Design review of a minibinder against a GIY-YIG nuclease family protein

The target is a GIY-YIG nuclease family protein from a Deltaproteobacteria bacterium.

Target sequence: MAQVILYQVINIDREEMFFGTTSVELEKEVERLSKLGANGPMKEWKKGDILQWRPLTEKIDENVAKTLHAEIQKKTPPNKFRVIQT

Starting binder sequence: DEESNVKSLFGEGGEEEDEEEEEERERRRRRRLLKFFALAALQREVMPRVLEILRESKGESEEEVVKKISDLLDEAMKRMNKLLEAMDALEED

All structures here, and every gain, loss or tie, are computed estimates rather than measurements.

1. For the S70M variant, predicted binding to the target stays about the same. S70, on the binder's second helix, only grazes target L68, E71 and K75, whereas methionine rests against these residues and reaches target I72 too. The longer side chain fits, but the extra contact brings no evident benefit. The starting binder remains the parent sequence.

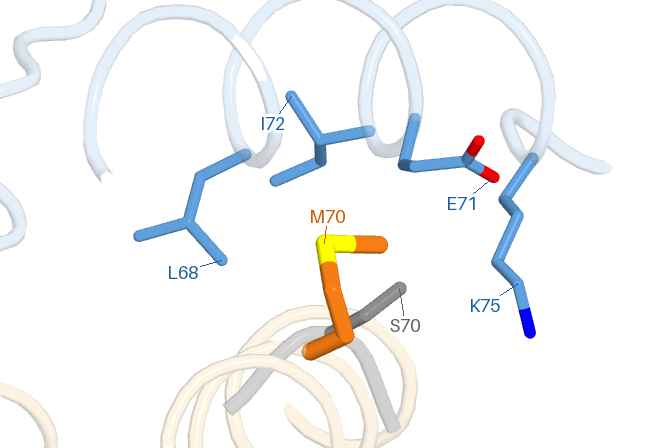
S70M beside target L68, E71, I72 and K75, with the old side chain gray, the new one orange and target residues blue. Dashes in these pictures mark polar contacts in a single prediction; the text goes by what most predictions agree on, which may be fewer bonds.

2. The model suggests that L33I leaves affinity for the target roughly where it was. Neither leucine nor isoleucine holds a steady target contact from this position on the first helix, which may explain the tie. Binder D88 also loses its close approach to the similarly charged target E15. The change is not kept.

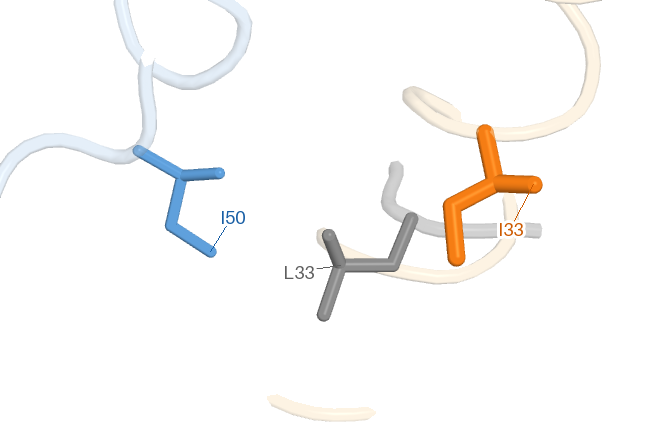
L33I shown with target I50.

3. According to the prediction, V46D+V50W+S70N makes the binder worse at holding the target. In the parent sequence, V46 brushes target L56, V50 sits against target T57, and S70 lightly meets the target helix carrying L68. The variant cannot be placed reliably, so its contacts are unknown. A charge beside leucine or a bulky ring in valine's space could be costly, but neither is tested alone. All three changes are dropped.

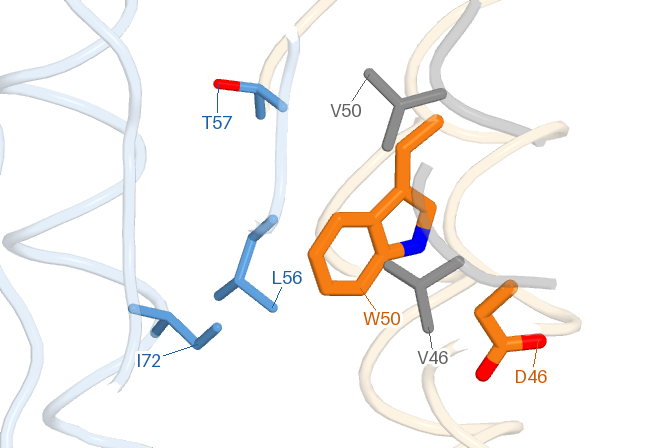
V50W and V46D with target L56, T57 and I72.

4. Put simply, L33M is expected to make this binder stick to the target much as before. Methionine, like leucine and isoleucine, finds no lasting partner here. Elsewhere, binder L39 gains contact with target F81, and binder D88 is no longer close to target E15. Position 33 appears indifferent among these hydrophobic side chains, and the parent sequence stays.

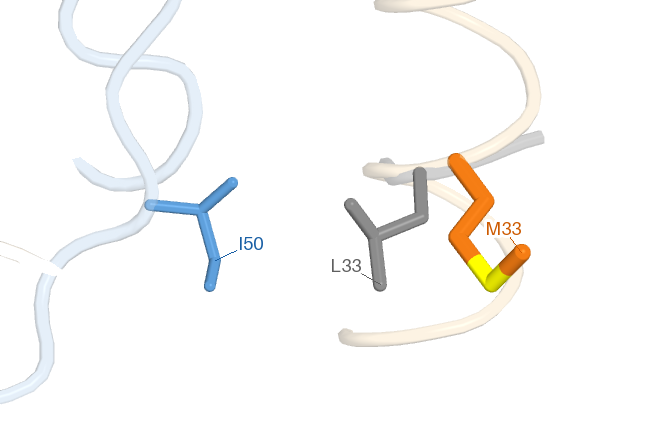
L33M shown with target I50.

5. Computed assessment of R32Y+M47F+N81Y against the target places it below the parent sequence, which is retained. Binder R32 originally lies against target I12 and forms a salt bridge with target D13. Binder M47 meets target P55 and T57, and binder N81 meets target P77. With aromatic rings at all three sites, no dependable binding arrangement emerges. Crowding is a possible cause, though it cannot be traced to one ring.

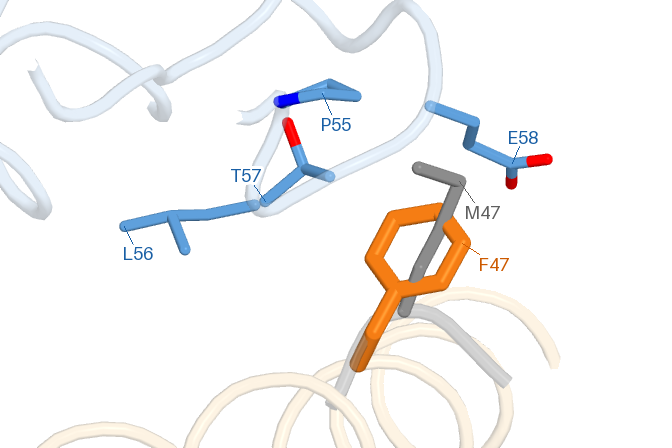
M47F with target P55, L56, T57 and E58.

6. For the E12R+K35R+N81F variant, modelled binding persists essentially unchanged. Binder position 12 loses a faint contact with target K47. Arginine at 35 preserves lysine's salt bridge to target E15 and adds contact with target I12. Phenylalanine at 81 keeps asparagine's contact with target P77 and extends to target P78 and F81. A ring is chemically suited to that nonpolar patch, yet the set yields no net gain and is not adopted.

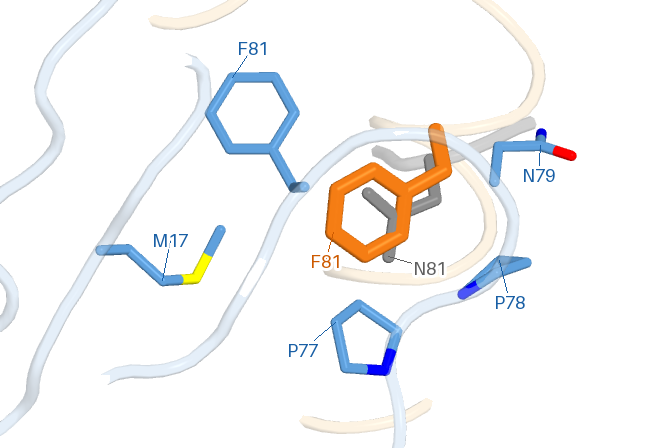
Binder change N81F with target M17, P77, P78, N79 and F81.

7. The model suggests that A40S+Q43H+S70A leaves affinity far higher than before. On the first helix, A40 only skims target Q52 and R54, while serine's hydroxyl forms a hydrogen bond to that Q52. Histidine at 43 stays against target R54 and exchanges glutamine's hydrogen bond to target Q8 for one to the backbone of target P55. On the second helix, A70 settles against target K75, which serine only grazed. Binder L54 also gains target I60, while binder M47 loses target P55. Better placed hydrogen bonds along this target strand may explain the gain, but no change is isolated. This design becomes the parent sequence.

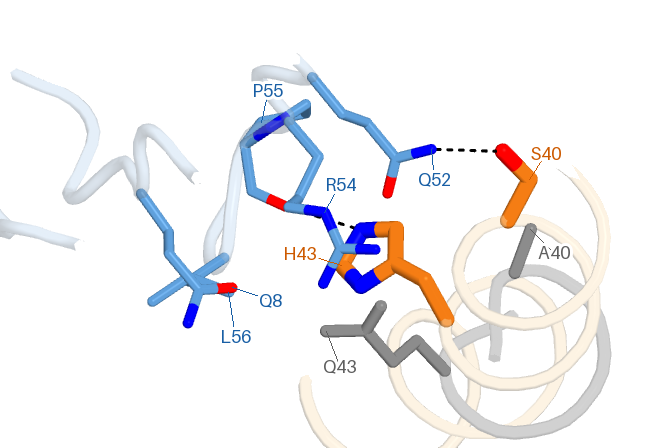
Q43H and A40S with target Q8, Q52, R54, P55 and L56.

8. According to the prediction, S40Y+M47Q+D74V makes the binder scarcely better or worse at holding the target. Position 40 still bonds to target Q52, now through its backbone. Glutamine at 47 trades methionine's packing against target L56 and T57 for a hydrogen bond to the backbone of target P55. Valine at 74 touches target K75 as aspartate did, and binder N81 gains a bond to the backbone of target F81. These exchanges may balance out, and none is kept.

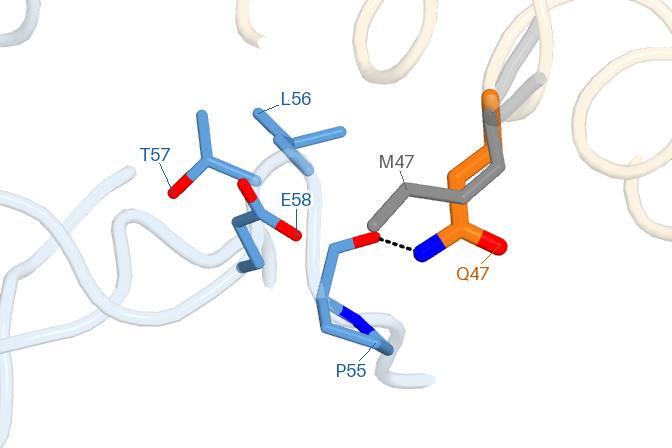
M47Q with target P55, L56, T57 and E58.

9. Put simply, M77L is predicted to make this binder stick less tightly. M77, on the second helix, lies against target M17 and F19. Leucine keeps those partners and adds target I72, so the contacts alone do not explain the decline. Flexible, unbranched methionine may simply match the shape of this hydrophobic surface better, and it stays in the parent sequence.

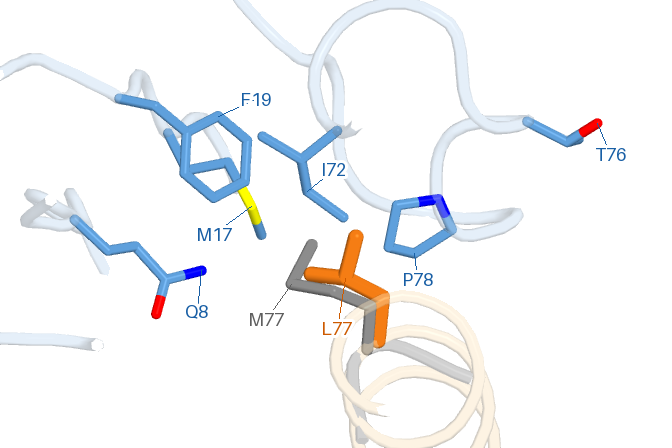
M77L among target residues including M17, F19 and I72.

10. The prediction for K35H+L54M+E62D places it far below the parent sequence. Histidine at 35 loses lysine's contact with target I12, and methionine at 54 keeps target I60 but gives up target E58. The shorter acid at 62 still meets target V64 and no longer sits close to negatively charged target D61. Binder R32 gains contact with target I12, and binder E85 bonds to target N79. The lost packing may outweigh these apparent benefits, though it hardly explains so large a drop. The set is discarded.

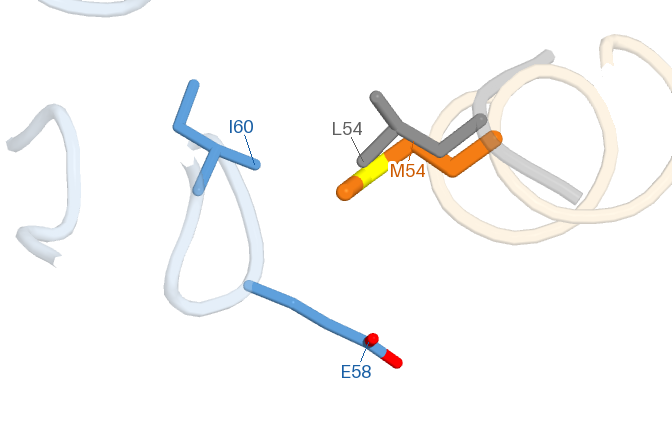
L54M with target E58 and I60.

11. For the M47L+A70D+K78Y variant, predicted binding deteriorates sharply, and the binder's placement becomes uncertain. In the parent sequence, M47 covers target L56 and T57, A70 meets target K75, and K78 has no stable partner. Position 70 accepted methionine in design 1, so aspartate's charge near target L68 and E71 is a likelier problem than its size. The other changes could also be responsible, and none is carried forward.

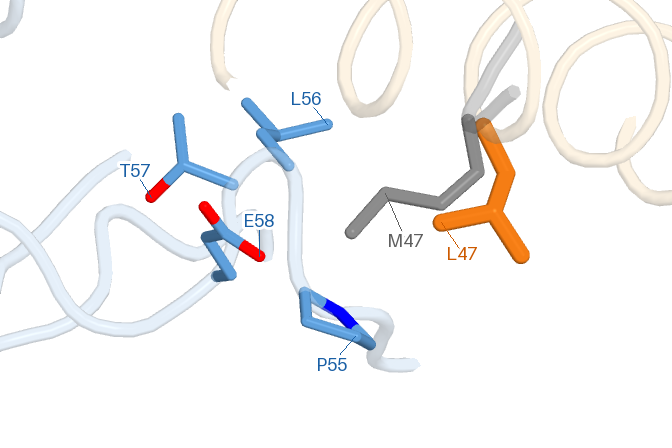
M47L laid onto the parent sequence's pose, with target P55, L56, T57 and E58.

12. The model suggests that M80R leaves affinity far lower than before. M80, on the second helix, nestles against target M17 and F81, whereas the arginine variant yields no trustworthy complex. A long, charged side chain is plausibly a poor match for these nonpolar neighbours, which cannot replace the water it would shed. Methionine is retained.

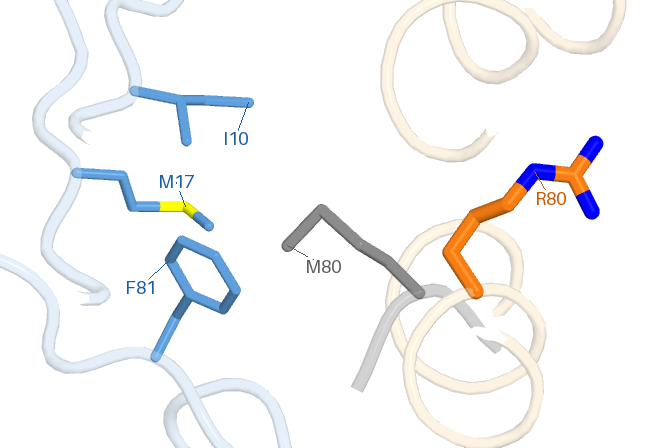
M80R with target I10, M17 and F81.

13. According to the prediction, L84Q makes the binder much worse at holding the target. Binder L84, a helical turn beyond M80, leans on the ring of target F81. With glutamine there, the model finds no reliable placement. Replacing leucine with a polar amide probably undermines a hydrophobic contact that secures this end of the helix, and the change is rejected.

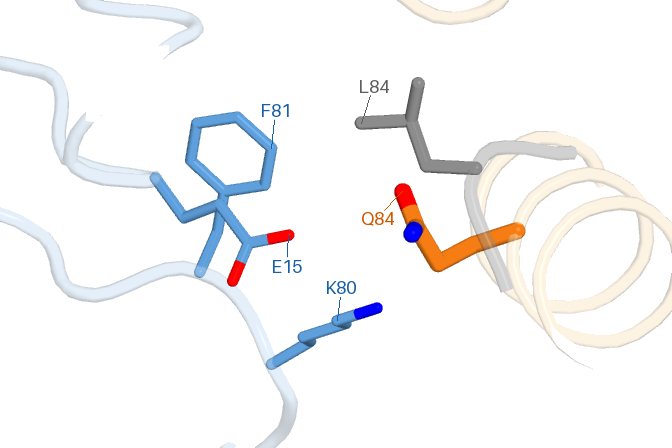
L84Q laid onto the parent sequence's pose, with target E15, K80 and F81.

14. Put simply, I69L is expected to make this binder stick more tightly. Both side chains contact target L68 from the second helix, but nearby contacts shift: binder L73 now reaches target L68 as well, and binder V66 leaves target E71. Leucine branches farther from the backbone and generally suits helices better than isoleucine, so either fit or helix stability could underlie the gain. I69L joins the parent sequence.

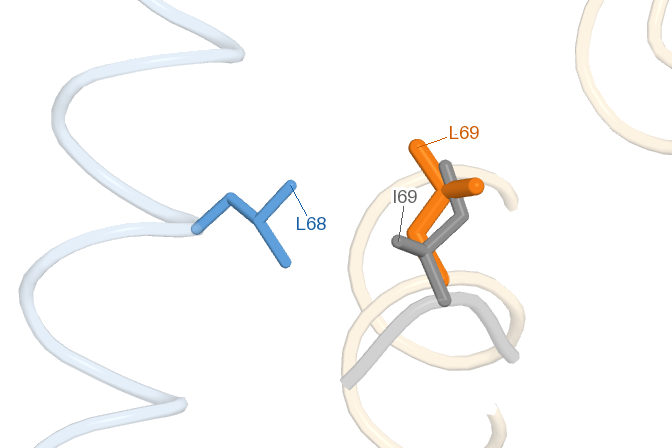
I69L beside target L68.

15. Computed assessment of F10E+R32L+E45K places it above the parent sequence. Binder positions 10 and 45 have no persistent target contact before or after. Leucine at 32 gives up arginine's salt bridge to target D13, but still touches target D13 and I50 and adds target I12. Binder R28 takes over the salt bridge. Elsewhere, binder A70 loses target K75, binder M77 loses target F19, and binder K35 approaches the similarly charged target K80. Leucine may suit the neighbouring isoleucines while R28 supplies the charge, although its contribution is not isolated. All three changes are carried forward.

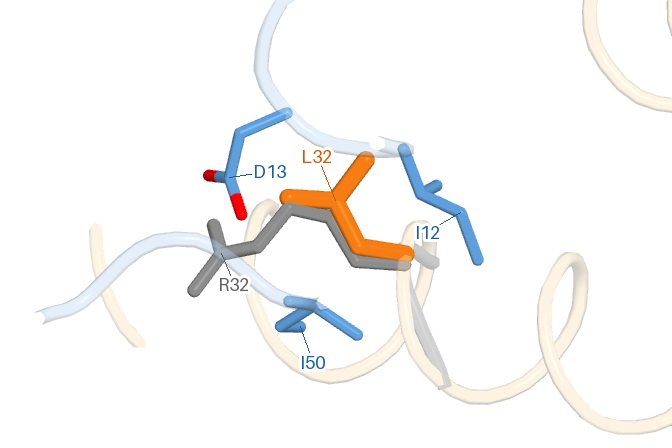
R32L with target I12, D13 and I50.

16. For the F36Y+E62D+L73E variant, modelled binding deteriorates greatly, leaving no credible arrangement to inspect. In the parent sequence, F36 lies against target I12 and Q52, E62 meets target V64, and L73 sits among target L56, L68 and I72. Placing glutamate in that hydrophobic cluster is the most obvious suspect. However, the added hydroxyl at 36 is not tested alone, and E62D also features in the steep decline of design 10. The parent sequence stays.

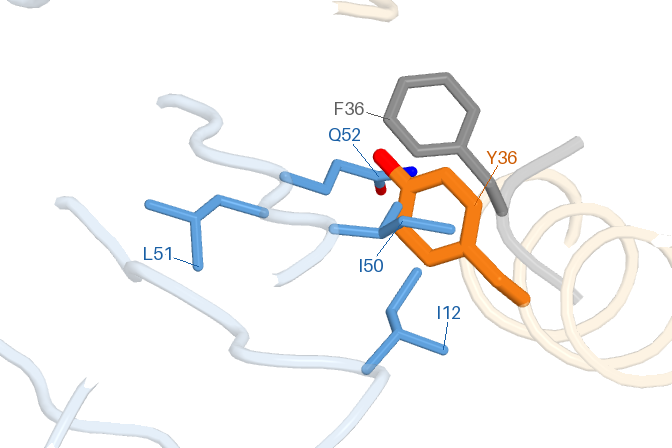
F36Y laid onto the parent sequence's pose, with target I12, I50, L51 and Q52.

17. The model suggests that R28T+L39Y+V66W leaves affinity much lower than before. Threonine cannot reproduce binder R28's salt bridge to target D13. Large rings also replace binder L39, which rests on target I10 and I12, and binder V66, which fits against target V64, T67 and L68. The new contacts cannot be assigned with confidence. Lost charge pairing, crowding or both may be responsible, and the changes are dropped.

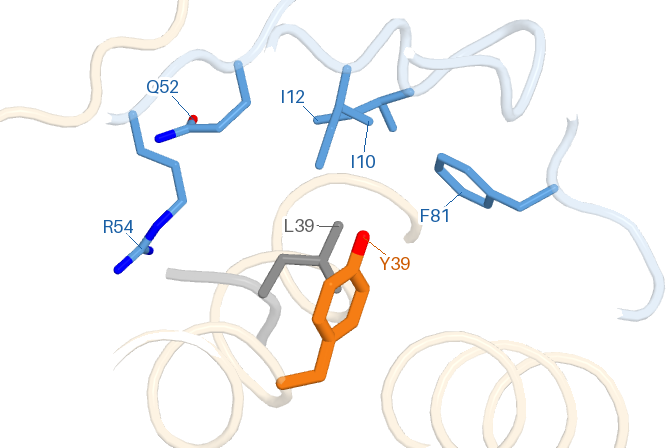
L39Y with target I10, I12, Q52, R54 and F81.

18. According to the prediction, M80I makes the binder far worse at holding the target, with no well-defined complex. In the current parent sequence, M80 makes only glancing contact with target I10, M17 and R54, so its contacts do not account for the size of the loss. Since isoleucine and arginine both fare badly, avoiding charge seems insufficient here. Methionine's shape may matter, perhaps also for the binder's own fold, and it is retained.

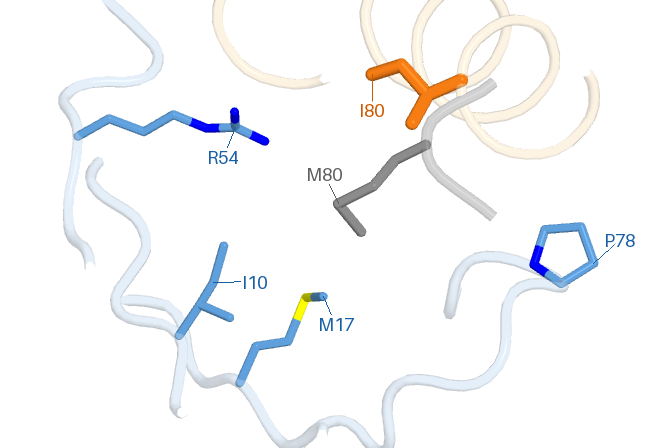
M80I with target I10, M17, R54 and P78.

The best design overall is design 15, which carries F10E+R32L+A40S+Q43H+E45K+I69L+S70A. It is predicted to bind far better than the starting binder, and its interface is modelled with confidence.

Final binder sequence: DEESNVKSLEGEGGEEEDEEEEEERERRRRRLLLKFFALSALHRKVMPRVLEILRESKGESEEEVVKKLADLLDEAMKRMNKLLEAMDALEED

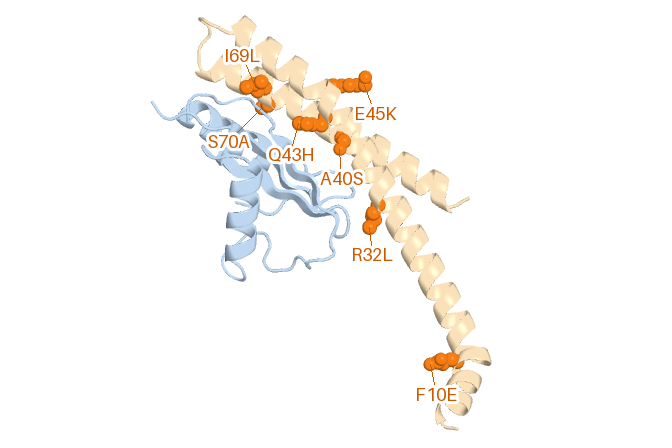
The whole final complex, with the target pale blue, the binder pale orange and side chains that differ from the start as orange spheres.

The predictions favor a largely hydrophobic face across two helices, supported by well-placed polar groups. On the binder's first helix, nonpolar L32, F36 and L39 gather around target I12, with positively charged R28 pairing with target D13. Binder S40 and H43 supply hydrogen bonds to target Q52 and the backbone of target P55, and arrive together with A70 in the largest predicted gain. Binder M47, V50, L51 and L54 then follow the target loop from L56 to I60. Preferences along this face are tentative because they rest on combined changes, and one combination tolerates tyrosine at 40 and glutamine at 47.

Single changes give firmer guidance on the second helix. The predictions favor leucine at 69 against target L68, methionine at 77 and 80 near target M17, and leucine at 84 against target F81. Nonpolar V66 and L73 complete this face of the binder.

They disfavor arginine at 80, glutamine at 84, and the branched replacements tried at 77 and 80. Less certainly, they argue against acids at 46, 70 and 73 and large rings at 39, 47, 50 and 66. Extra contact from larger side chains at 70 or 81 brings no predicted gain in the designs tried, so matching shape and polarity appears to matter more than touching more of the target.